The starting design is a minibinder with two helices joined by a loop, set against a methyltransferase type 11 domain-containing protein.

Target sequence: MIKKAALRQFLSGNPYPNGLTDGLFYREKMRAIHRVAPVETGGTGQVLEIGGGRSGLASILYPQADIVTLDIDPELGDHQPSWAKSTFICGDACSLPMDDDSFDIVTMFDVLEHIEDDRRAAQEALRVVRPGGYVLISTPEVNWHYPYFNVMKRHCPHESELMREWGHVRRGYRDPELAALFDRRPEKRATFINAATAFFHDISFSRIGRRRRKVLYALAAPVTFLGYLMHRPSTRGTETAFAWRK

Starting design: MSKKKKSKKVIKKLEKKIEKVRGNIIKIIASDAQTFKEVLRIFSKSDDDESDDRIEKIVIRYWKKYGKFLFKNLDKLEKLFDKLEELEEEQ

Predicted complex (target, then binder):
């Protein structure tokens, strides 16, 4: 029986070296993912991570699971964590080279917004997950914007530049749109990045130099970390993690 | 039954501790607001070594006054929330 990592253990795997400043947004993402992820994988502990990039979140979330990582970029095959039982497959999320019902959990963390045929990707995830298994996603809400605070605009790249750089083909989703993609409502939902933490997010992608970043982080820290710690799954956020059960 | 009742009692105790520690941090936030406003004003006007030196002096003065108390309460709050989330997940 393969269990989810404890929250502290999971958060310690944050790939950002400055996880409480530049990487706080990623810590928030990880916490939301942890909130929606099932306590155990069930079955034989087979997990498919679609489009995980270099982060390898599934292997941190279920460290004793057998992880298959799939990405369209073949160069990512060299970046699998050495401590995880993982296999890399270069492939297309819209046509998974896996059998029906072969995984206990399928993850797509910040993936669907990059895929033109997002319905096909969602349906493939549902196909390869077993009955009673889970599809876990995270994705921006449709009404996010960057920077969150207008006062930051002069220090930040335009959001269209970031979307282009990130490869986003859409802004994000509303809940009914996701429910339609998976032909059902999610079992669990948890938002992340609220108004109190969004200032760190604005800074982390800004053009502000290292010296001034430290000052802004230091002064915003009381509000930001209080907001981080007080954030509940139902708190208004700019992004959301979800779990669907098949 | 006694296991369920014990969990509710522990959670309620944690929530009370969380409220107290949160109150301590809110007091710091209230005292921080003017300092933050002053730093942002300097940011909007200039971007040179002299303005950076001024901003850093302001921040050092703030952290000398409030830093130890802030970190103590943030650390305590994080530990309380980690415990609370573990107990809520076990339900």
């Amino acid at each position: 029986m393969i269990k989810k990592a404890a929250l502290r253990q999971f958060l310690s795997g944050n790939p950002y070296p400055n996880g409480l400043t530049d990487g706080l947004f990623y810590r928030e993402k990880m916490r939301a993912i942890h909130r929606v992820a099932p306590v155990e994988t069930g079955g034989t502990g087979q997990v498919l991570e679609i489009g995980g990039g270099r982060s390898g979140l599934a292997s941190i979330l279920y460290p004793q699971a057998d992880i298959v990582t799939l990405d369209i970029d073949p160069e990512l095959g060299d970046h699998q964590p050495s401590w995880a039982k993982s296999t890399f497959i270069c492939g297309d999320a819209c046509s998974l080279p896996m059998d029906d019902d072969s995984f206990d959990i399928v993850t797509m963390f910040d993936v669907l917004e990059h895929i033109e045929d997002d319905r096909r990707a969602a349906q493939e995830a549902l196909r390869v997950v077993r009955p009673g298994g889970y599809v876990l996603i995270s994705t921006p809400e449709v009404n996010w914007h960057y920077p969150y605070f207008n006062v930051m605009k002069r220090h930040c790249p335009h959001e269209s530049e970031l979307m282009r750089e990130w490869g986003h083909v859409r802004r994000g989703y509303r809940d009914p749109e996701l429910a339609a993609l998976f032909d059902r409502r999610p079992e669990k939902r948890a938002t992340f990045i609220n108004a109190a933490t969004a200032f760190f997010h604005d800074i982390s992608f800004s053009r502000i130099g290292r010296r001034r970043r430290k000052v802004l982080y230091a002064l915003a820290a009381p509000v930001t970390f209080l907001g981080y710690l007080m954030h509940r799954p139902s708190t208004r956020g700019t992004e959301t993690a979800f779990a669907w059960r098949k | 039954m006694s296991k369920k009742k014990k969990s509710k009692k522990v959670i309620k105790k944690l929530e009370k501790k969380i409220e107290k520690v949160r109150g301590n941090i809110i007091k710091i936030i209230a005292s921080d607001a003017q300092t933050f406003k002053e730093v942002l004003r300097i940011f909007s006007k200039s971007d040179d070594d002299e303005s950076d030196d001024r901003i850093e002096k302001i921040v050092i003065r703030y952290w000398k006054k409030y830093g130890k108390f802030l970190f103590k309460n943030l650390d305590k709050l994080e530990k309380l929330f980690d415990k609370l989330e573990e107990l809520e997940e076990e339900q």

Nonpolar side chains from both binder helices cover a helical stretch of the target running from Val215 to Met230. At one end, the binder's loop and the acidic start of helix 2 meet target Arg211 and Arg212. At the other, acidic residues late in helix 2 pair with target Lys4, Arg8, Arg27, Arg35 and Arg232.

All structures and effects here come from a prediction model, so real binding may differ. Each mutant is compared with the reference, the best design up to that point.

## Mutant 1

What does p.Asp52Thr, early in helix 2, do to the starting design?

Prediction: It is predicted to boost binding and becomes the reference. Binder Thr52 still rests against target Arg211 and Arg212, but a hydrogen bond replaces the salt bridge to Arg212. A neutral group may suit this already acidic part of the binder, though distant salt bridges also rearrange, leaving the cause uncertain.

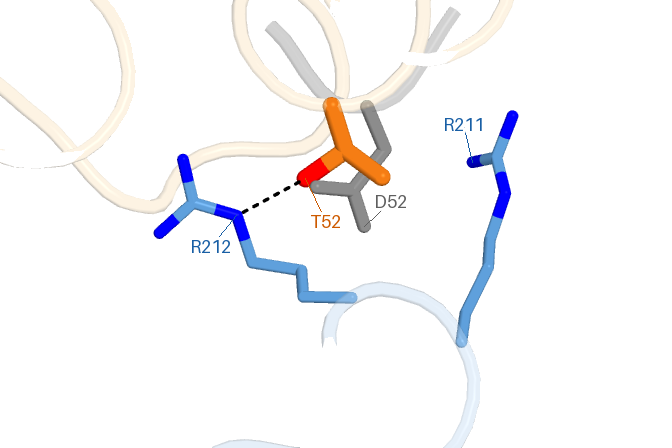
Binder p.Asp52Thr, with the old side chain gray, the new one orange, and target Arg211 and Arg212 blue. These views use one predicted model apiece and draw its polar contacts as dashes; some don't hold up in repeat predictions, and the text doesn't count them.

## Mutant 2

How does p.Lys45Thr + p.Glu89Asp, late in each helix, fare?

Prediction: The pair is predicted to be tolerated, and the reference stays. Binder position 45 only grazes target Arg154 with either side chain. The shorter Asp89 loses the salt bridge to target Lys4, suggesting that this link is dispensable.

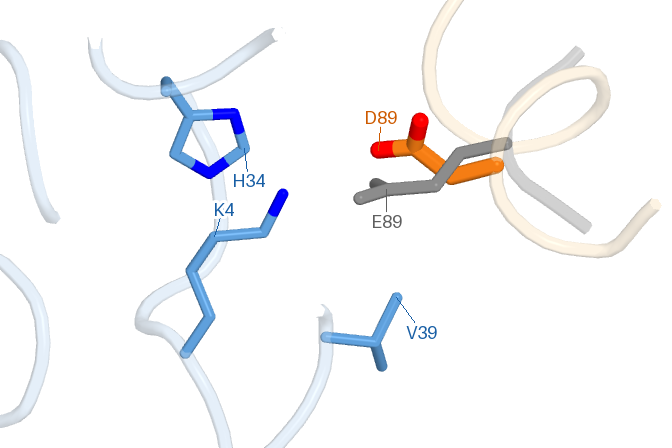
Binder p.Glu89Asp with target Lys4, His34 and Val39.

## Mutant 3

What follows from p.Ser46Asp in the loop?

Prediction: The score is about level, so the mutation is not kept. Binder position 46 hydrogen-bonds to target Arg212 through the backbone both before and after, and the added charge finds no partner.

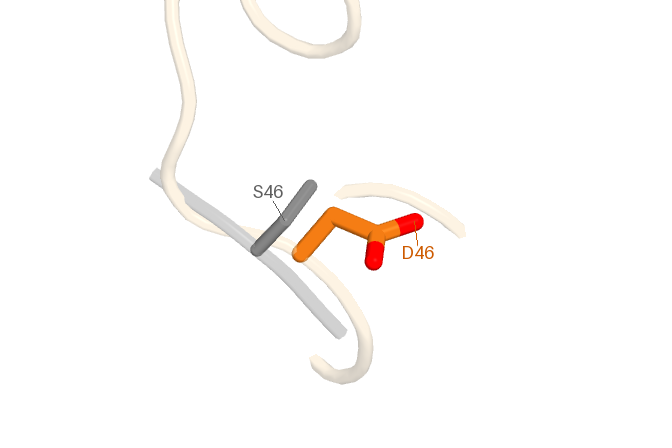
Binder p.Ser46Asp, with no target residue near enough to draw.

## Mutant 4

What is the effect of p.Arg22Leu in helix 1?

Prediction: This mutant is less likely to bind, by the model, and is dropped. Binder Arg22 lies against target Met230, whereas Leu22 meets target Leu226 instead. Binder Ile25 loses Leu226, and binder Val59 loses target Ala218. Arginine's long hydrocarbon stem may fit this edge better than a branched side chain.

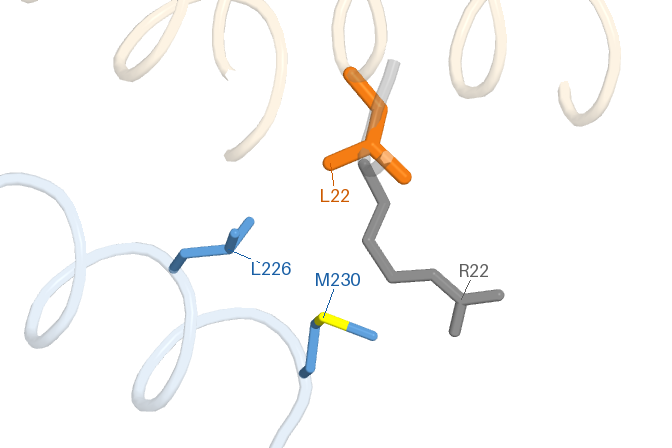
Binder p.Arg22Leu with target Leu226 and Met230.

## Mutant 5

How does p.Phe43Leu + p.Glu85Gln, one in each helix, compare?

Prediction: Predicted binding hardly moves, and neither mutation is kept. Binder Leu43 retains target Arg212 and Leu216 but gives up His155 and Ile208. Binder Gln85 trades salt bridges with target Arg31 and Arg35 for hydrogen bonds to Arg31. New salt bridges from binder Asp82 and Glu88 may compensate.

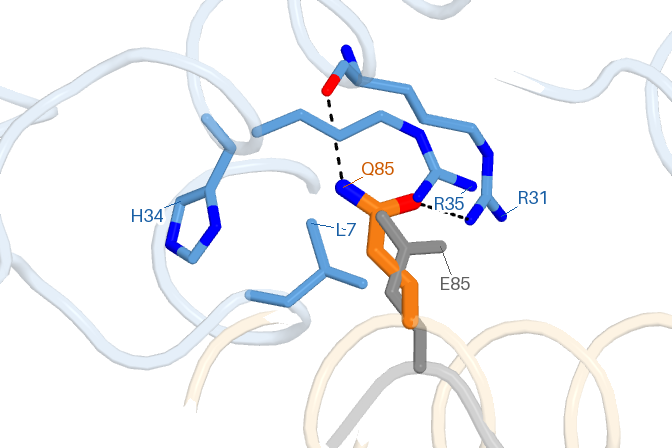
Binder p.Glu85Gln with target Leu7, Arg31, His34 and Arg35.

## Mutant 6

What happens with p.Val39Gly + p.Leu70Phe, in helices 1 and 2 respectively?

Prediction: The result is a predicted gain, and both mutations enter the reference. Binder Gly39 largely lets go of target Leu219, while Phe70 takes over leucine's contact with target Pro222. Binder Phe36, Phe43 and Tyr62 newly reach target Ala220, Val151 and Pro222, respectively, although some other contacts lapse. Less bulk at one site and more at another may reseat the helices, but neither mutation can be credited alone.

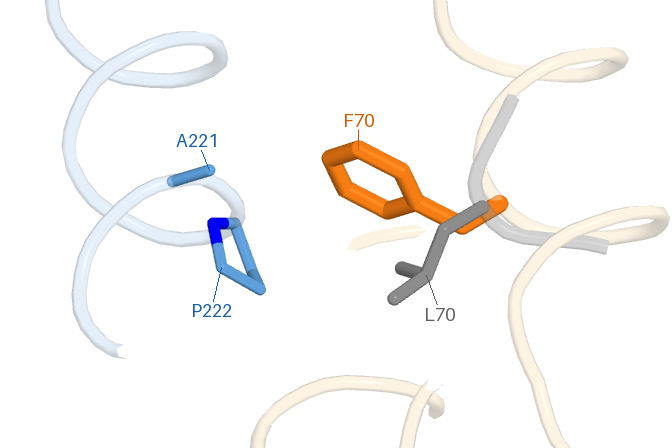
Binder p.Leu70Phe with target Ala221 and Pro222.

## Mutant 7

Where does p.Asp82Tyr, late in helix 2, leave the design?

Prediction: It scores much like the reference, which stands. Binder Asp82 has a salt bridge to target Arg8. Tyrosine instead nestles against target Leu7, Arg8, Leu11 and Leu229 and hydrogen-bonds to Arg27 and Tyr228. The wider contact may merely repay the lost charge pair.

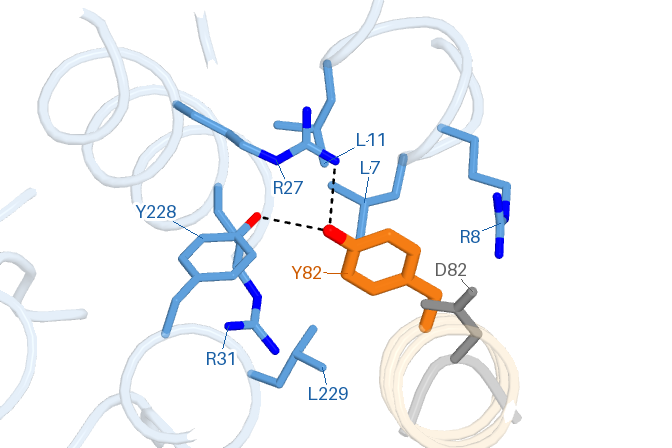
Binder p.Asp82Tyr with target Leu7, Arg8, Leu11, Arg27, Arg31, Tyr228 and Leu229.

## Mutant 8

What comes of p.Ile29Lys + p.Val59Ala, one in each helix?

Prediction: The changes are predicted to be tolerated but are not adopted. Binder Lys29 abandons isoleucine's contacts with target Pro222, Val223 and Leu226, and Ala59 keeps target Ala218 but loses Leu219. Binder Asp32 now reaches target Pro222, and binder Phe36 reaches target Phe149 and Phe199, perhaps offsetting the losses.

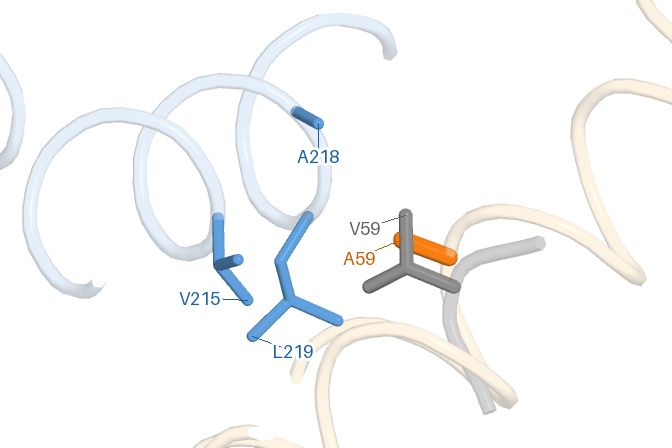
Binder p.Val59Ala with target Val215, Ala218 and Leu219.

## Mutant 9

How does p.Ile18Leu + p.Lys45Gly, both in helix 1, fare?

Prediction: The pair is predicted to diminish binding and is discarded. Binder position 18 has no lasting hold on the target before or after, and position 45 still only brushes target Arg154, so contacts do not explain the result. Glycine might loosen the helix end, though it is accepted at binder position 39.

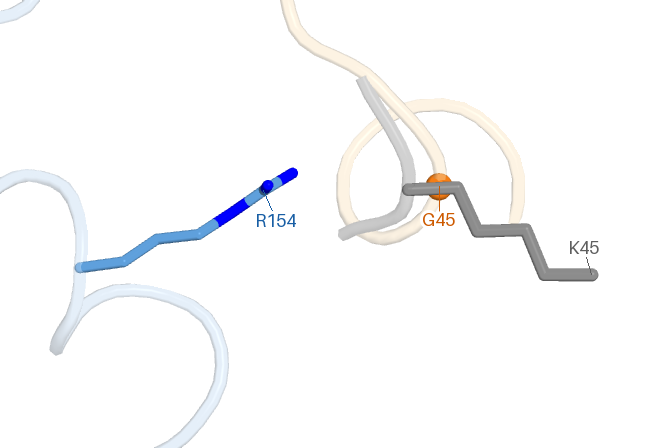
Binder p.Lys45Gly with target Arg154.

## Mutant 10

What is the effect of p.Phe36Tyr + p.Phe81Trp, one in each helix?

Prediction: A large predicted loss rules this mutant out. Binder Tyr36 keeps target Ala220 but loses Leu219. Binder Trp81 keeps target Met230 but exchanges Leu229 for Arg232. A hydroxyl on a nonpolar surface, an oversized ring, or both could be responsible.

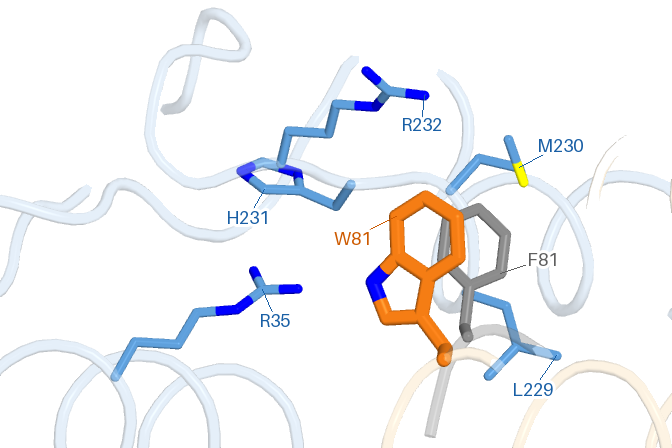
Binder p.Phe81Trp with target Arg35, Leu229, Met230, His231 and Arg232.

## Mutant 11

What does p.Glu89Asp do by itself?

Prediction: The model sees no real difference, and the reference holds. This time binder Asp89 preserves both the salt bridge to target Lys4 and the contact with target Val39, so either acid seems adequate.

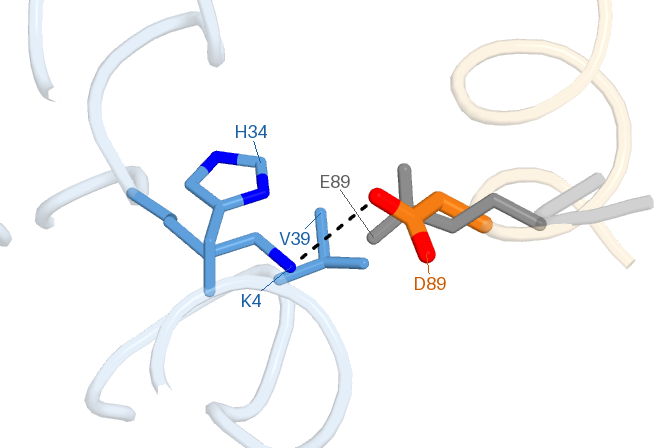
Binder p.Glu89Asp with target Lys4, His34 and Val39.

## Mutant 12

How does p.Phe36Leu + p.Phe43Ile, both in helix 1, compare?

Prediction: The mutant is about even by the score and is set aside. Binder Leu36 only skims target Leu219 and Pro222. Binder Ile43 keeps target Val151 and Leu216 and adds Leu219, but loses Met152, His155, Ile208 and Arg212. Neither site appears to require a ring.

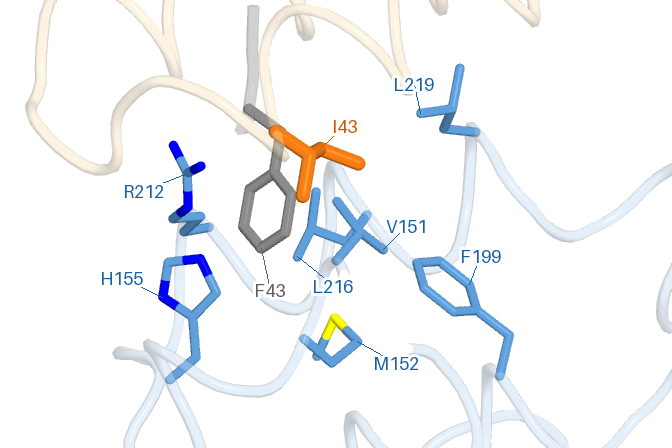
Binder p.Phe43Ile with target Val151, Met152, His155, Phe199, Arg212, Leu216 and Leu219.

## Mutant 13

What follows from p.Glu85Asp, late in helix 2?

Prediction: It is predicted to be tolerated, leaving the reference in place. Binder Asp85 keeps the salt bridge to target Arg232 and loses the one to Arg35, which apparently matters little.

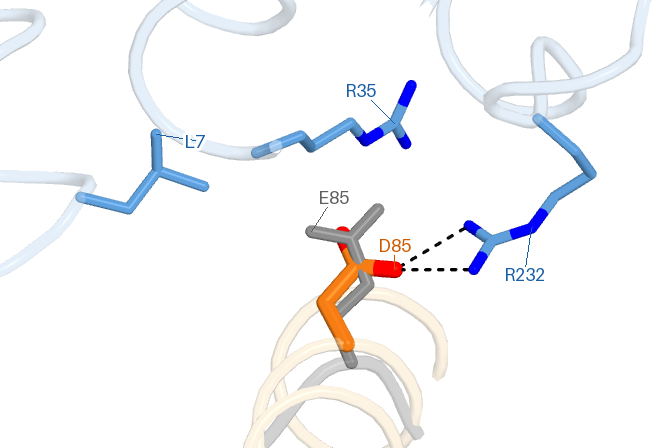
Binder p.Glu85Asp with target Leu7, Arg35 and Arg232.

## Mutant 14

What happens with p.Asp48Glu + p.Glu88Arg, in the loop and helix 2 respectively?

Prediction: The combination is predicted to be damaging and is rejected. Binder Glu48 replaces a backbone hydrogen bond to target Arg212 with side-chain contact and a salt bridge. Binder Arg88 puts positive charge beside target Arg232, where glutamate forms a salt bridge. Repulsion is the likelier cause, although the mutations are not tested separately.

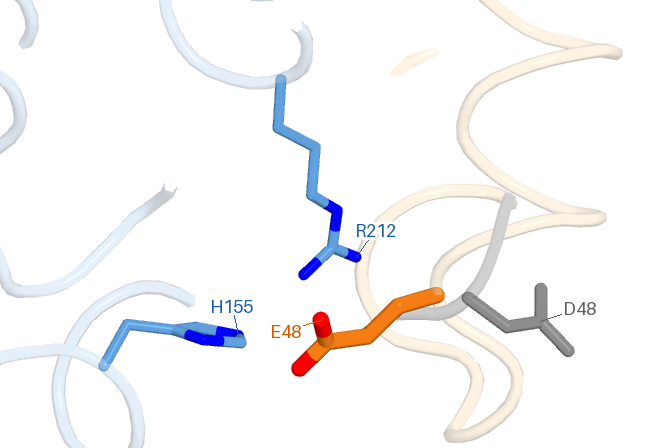
Binder p.Asp48Glu with target His155 and Arg212.

## Mutant 15

What comes of p.Ser44Leu + p.Phe81Val, late in each helix?

Prediction: This mutant is superior by the score and becomes the reference. Binder Leu44 keeps the backbone hydrogen bond to target Arg154 and adds nonpolar contact with Val151. Binder Val81 largely withdraws from target Leu229 and Met230, while binder Ile18 and Leu77 move onto Met230. Binder Phe43 shifts toward target Phe199. The added leucine, the room freed by valine, or both may help.

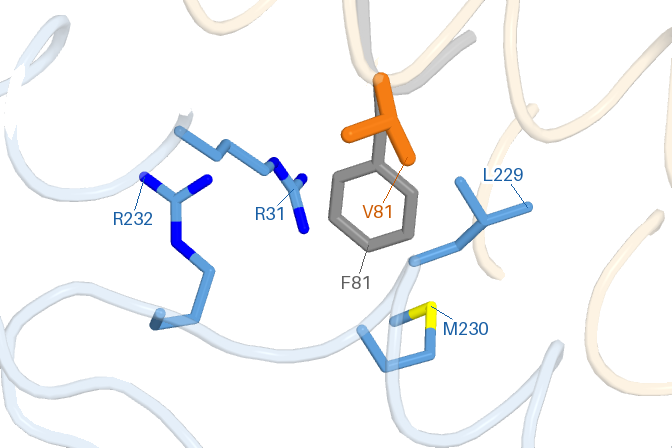
Binder p.Phe81Val with target Arg31, Leu229, Met230 and Arg232.

## Mutant 16

How does p.Asp82Tyr fare beside binder Val81?

Prediction: Again there is little predicted change, and it is not kept. Binder Tyr82 makes the same contacts as before, including hydrogen bonds to target Arg27 and Tyr228, at the price of the salt bridge to Arg8. The exchange still looks even.

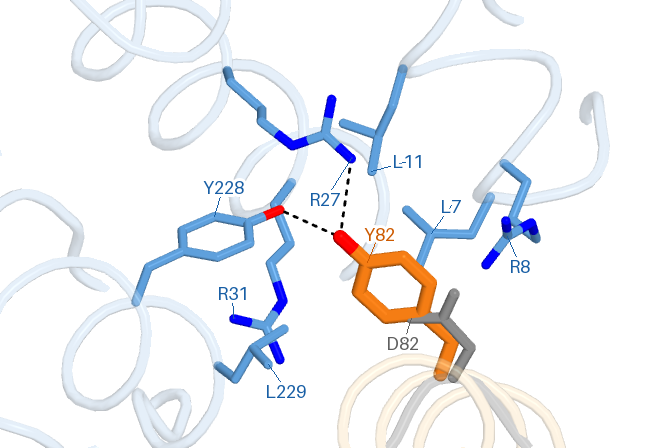
Binder p.Asp82Tyr with target Leu7, Arg8, Leu11, Arg27, Arg31, Tyr228 and Leu229.

## Mutant 17

What does p.Leu40Ile + p.Glu89Asp, one in each helix, do?

Prediction: The mutant is about as likely to bind as the reference, by the model, and does not replace it. Binder Ile40 settles against target Phe199 and Leu219, where leucine only grazes Leu219. Binder Asp89 keeps target Lys4 but loses target Val39. These small changes may cancel.

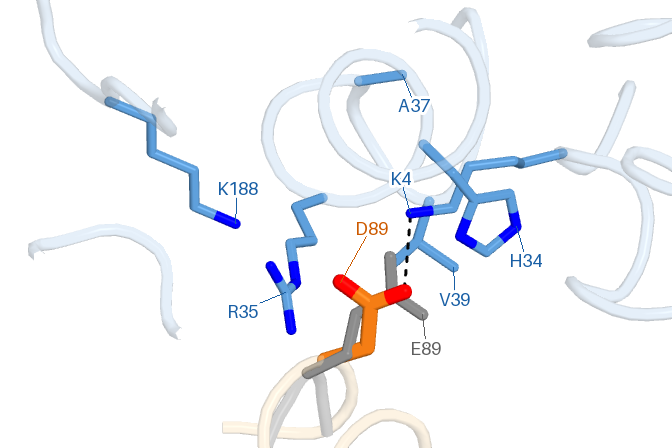
Binder p.Glu89Asp with target Lys4, His34, Arg35, Ala37, Val39 and Lys188.

## Mutant 18

What is the effect of p.Glu85Asp on the current reference?

Prediction: The score is essentially unchanged, so glutamate stays. Binder Asp85 retains salt bridges to target Arg31 and Arg35 and adds Arg232. Extra pairing here seems to bring little, perhaps because water competes for these charges.

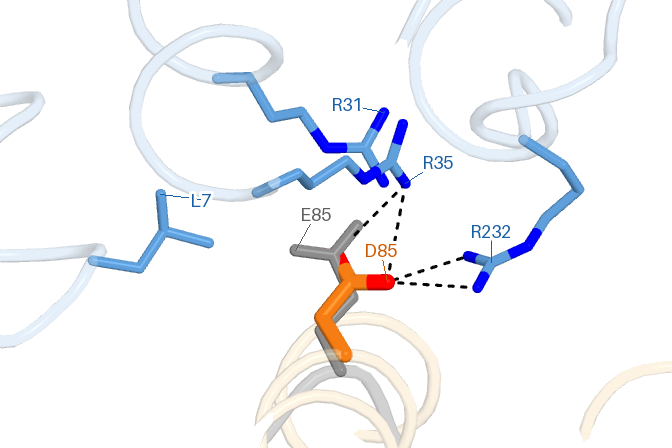
Binder p.Glu85Asp with target Leu7, Arg31, Arg35 and Arg232.

## What the predictions favor

The best design is mutant 15, carrying p.Val39Gly + p.Ser44Leu + p.Asp52Thr + p.Leu70Phe + p.Phe81Val. It is far superior to the starting design by the score, and its interface is modelled with confidence.

Final design: MSKKKKSKKVIKKLEKKIEKVRGNIIKIIASDAQTFKEGLRIFLKSDDDESTDRIEKIVIRYWKKYGKFFFKNLDKLEKLVDKLEELEEEQ

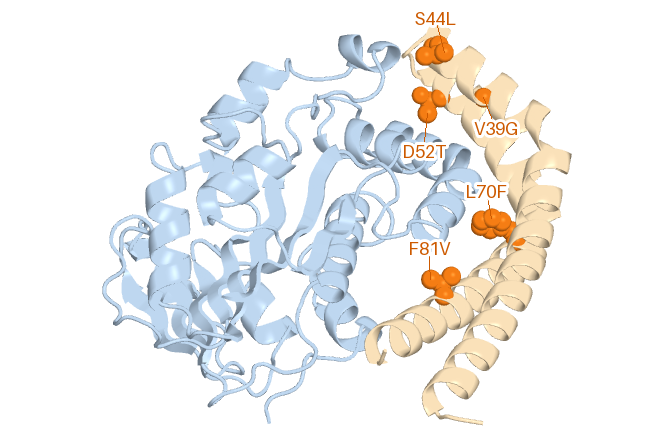
The final complex, with the target pale blue, the binder pale orange and side chains that differ from the start as orange spheres.

The predictions favor nonpolar cover over the target's Val215 to Met230 stretch, supplied by binder positions including 25, 29, 36, 43, 55, 59, 70, 74 and 77. Fit seems to count more than bulk. Smaller side chains are tolerated at binder 36, 43 and 59, and the gains pair Gly39 with Phe70, and Val81 with Leu44 against target Val151. Binder 22 does better with arginine, which reaches target Met230, than with leucine.

Both ends of the site call for polar or acidic partners. Target Arg212 takes hydrogen bonds from the binder's loop and Thr52. Binder Asp53 and Glu56 pair with target Arg211, and binder Glu78 with target Arg27, though these acids are never varied. Binder 82, 85, 88 and 89 face the target's other basic cluster, where tyrosine at 82, glutamine at 85 and aspartate at 85 or 89 are tolerated without predicted gain.

The predictions argue against leucine at binder 22 and, above all, Tyr36 with Trp81. They also disfavor Leu18 with Gly45, and Glu48 with Arg88, a pair that sets a positive charge against target Arg232.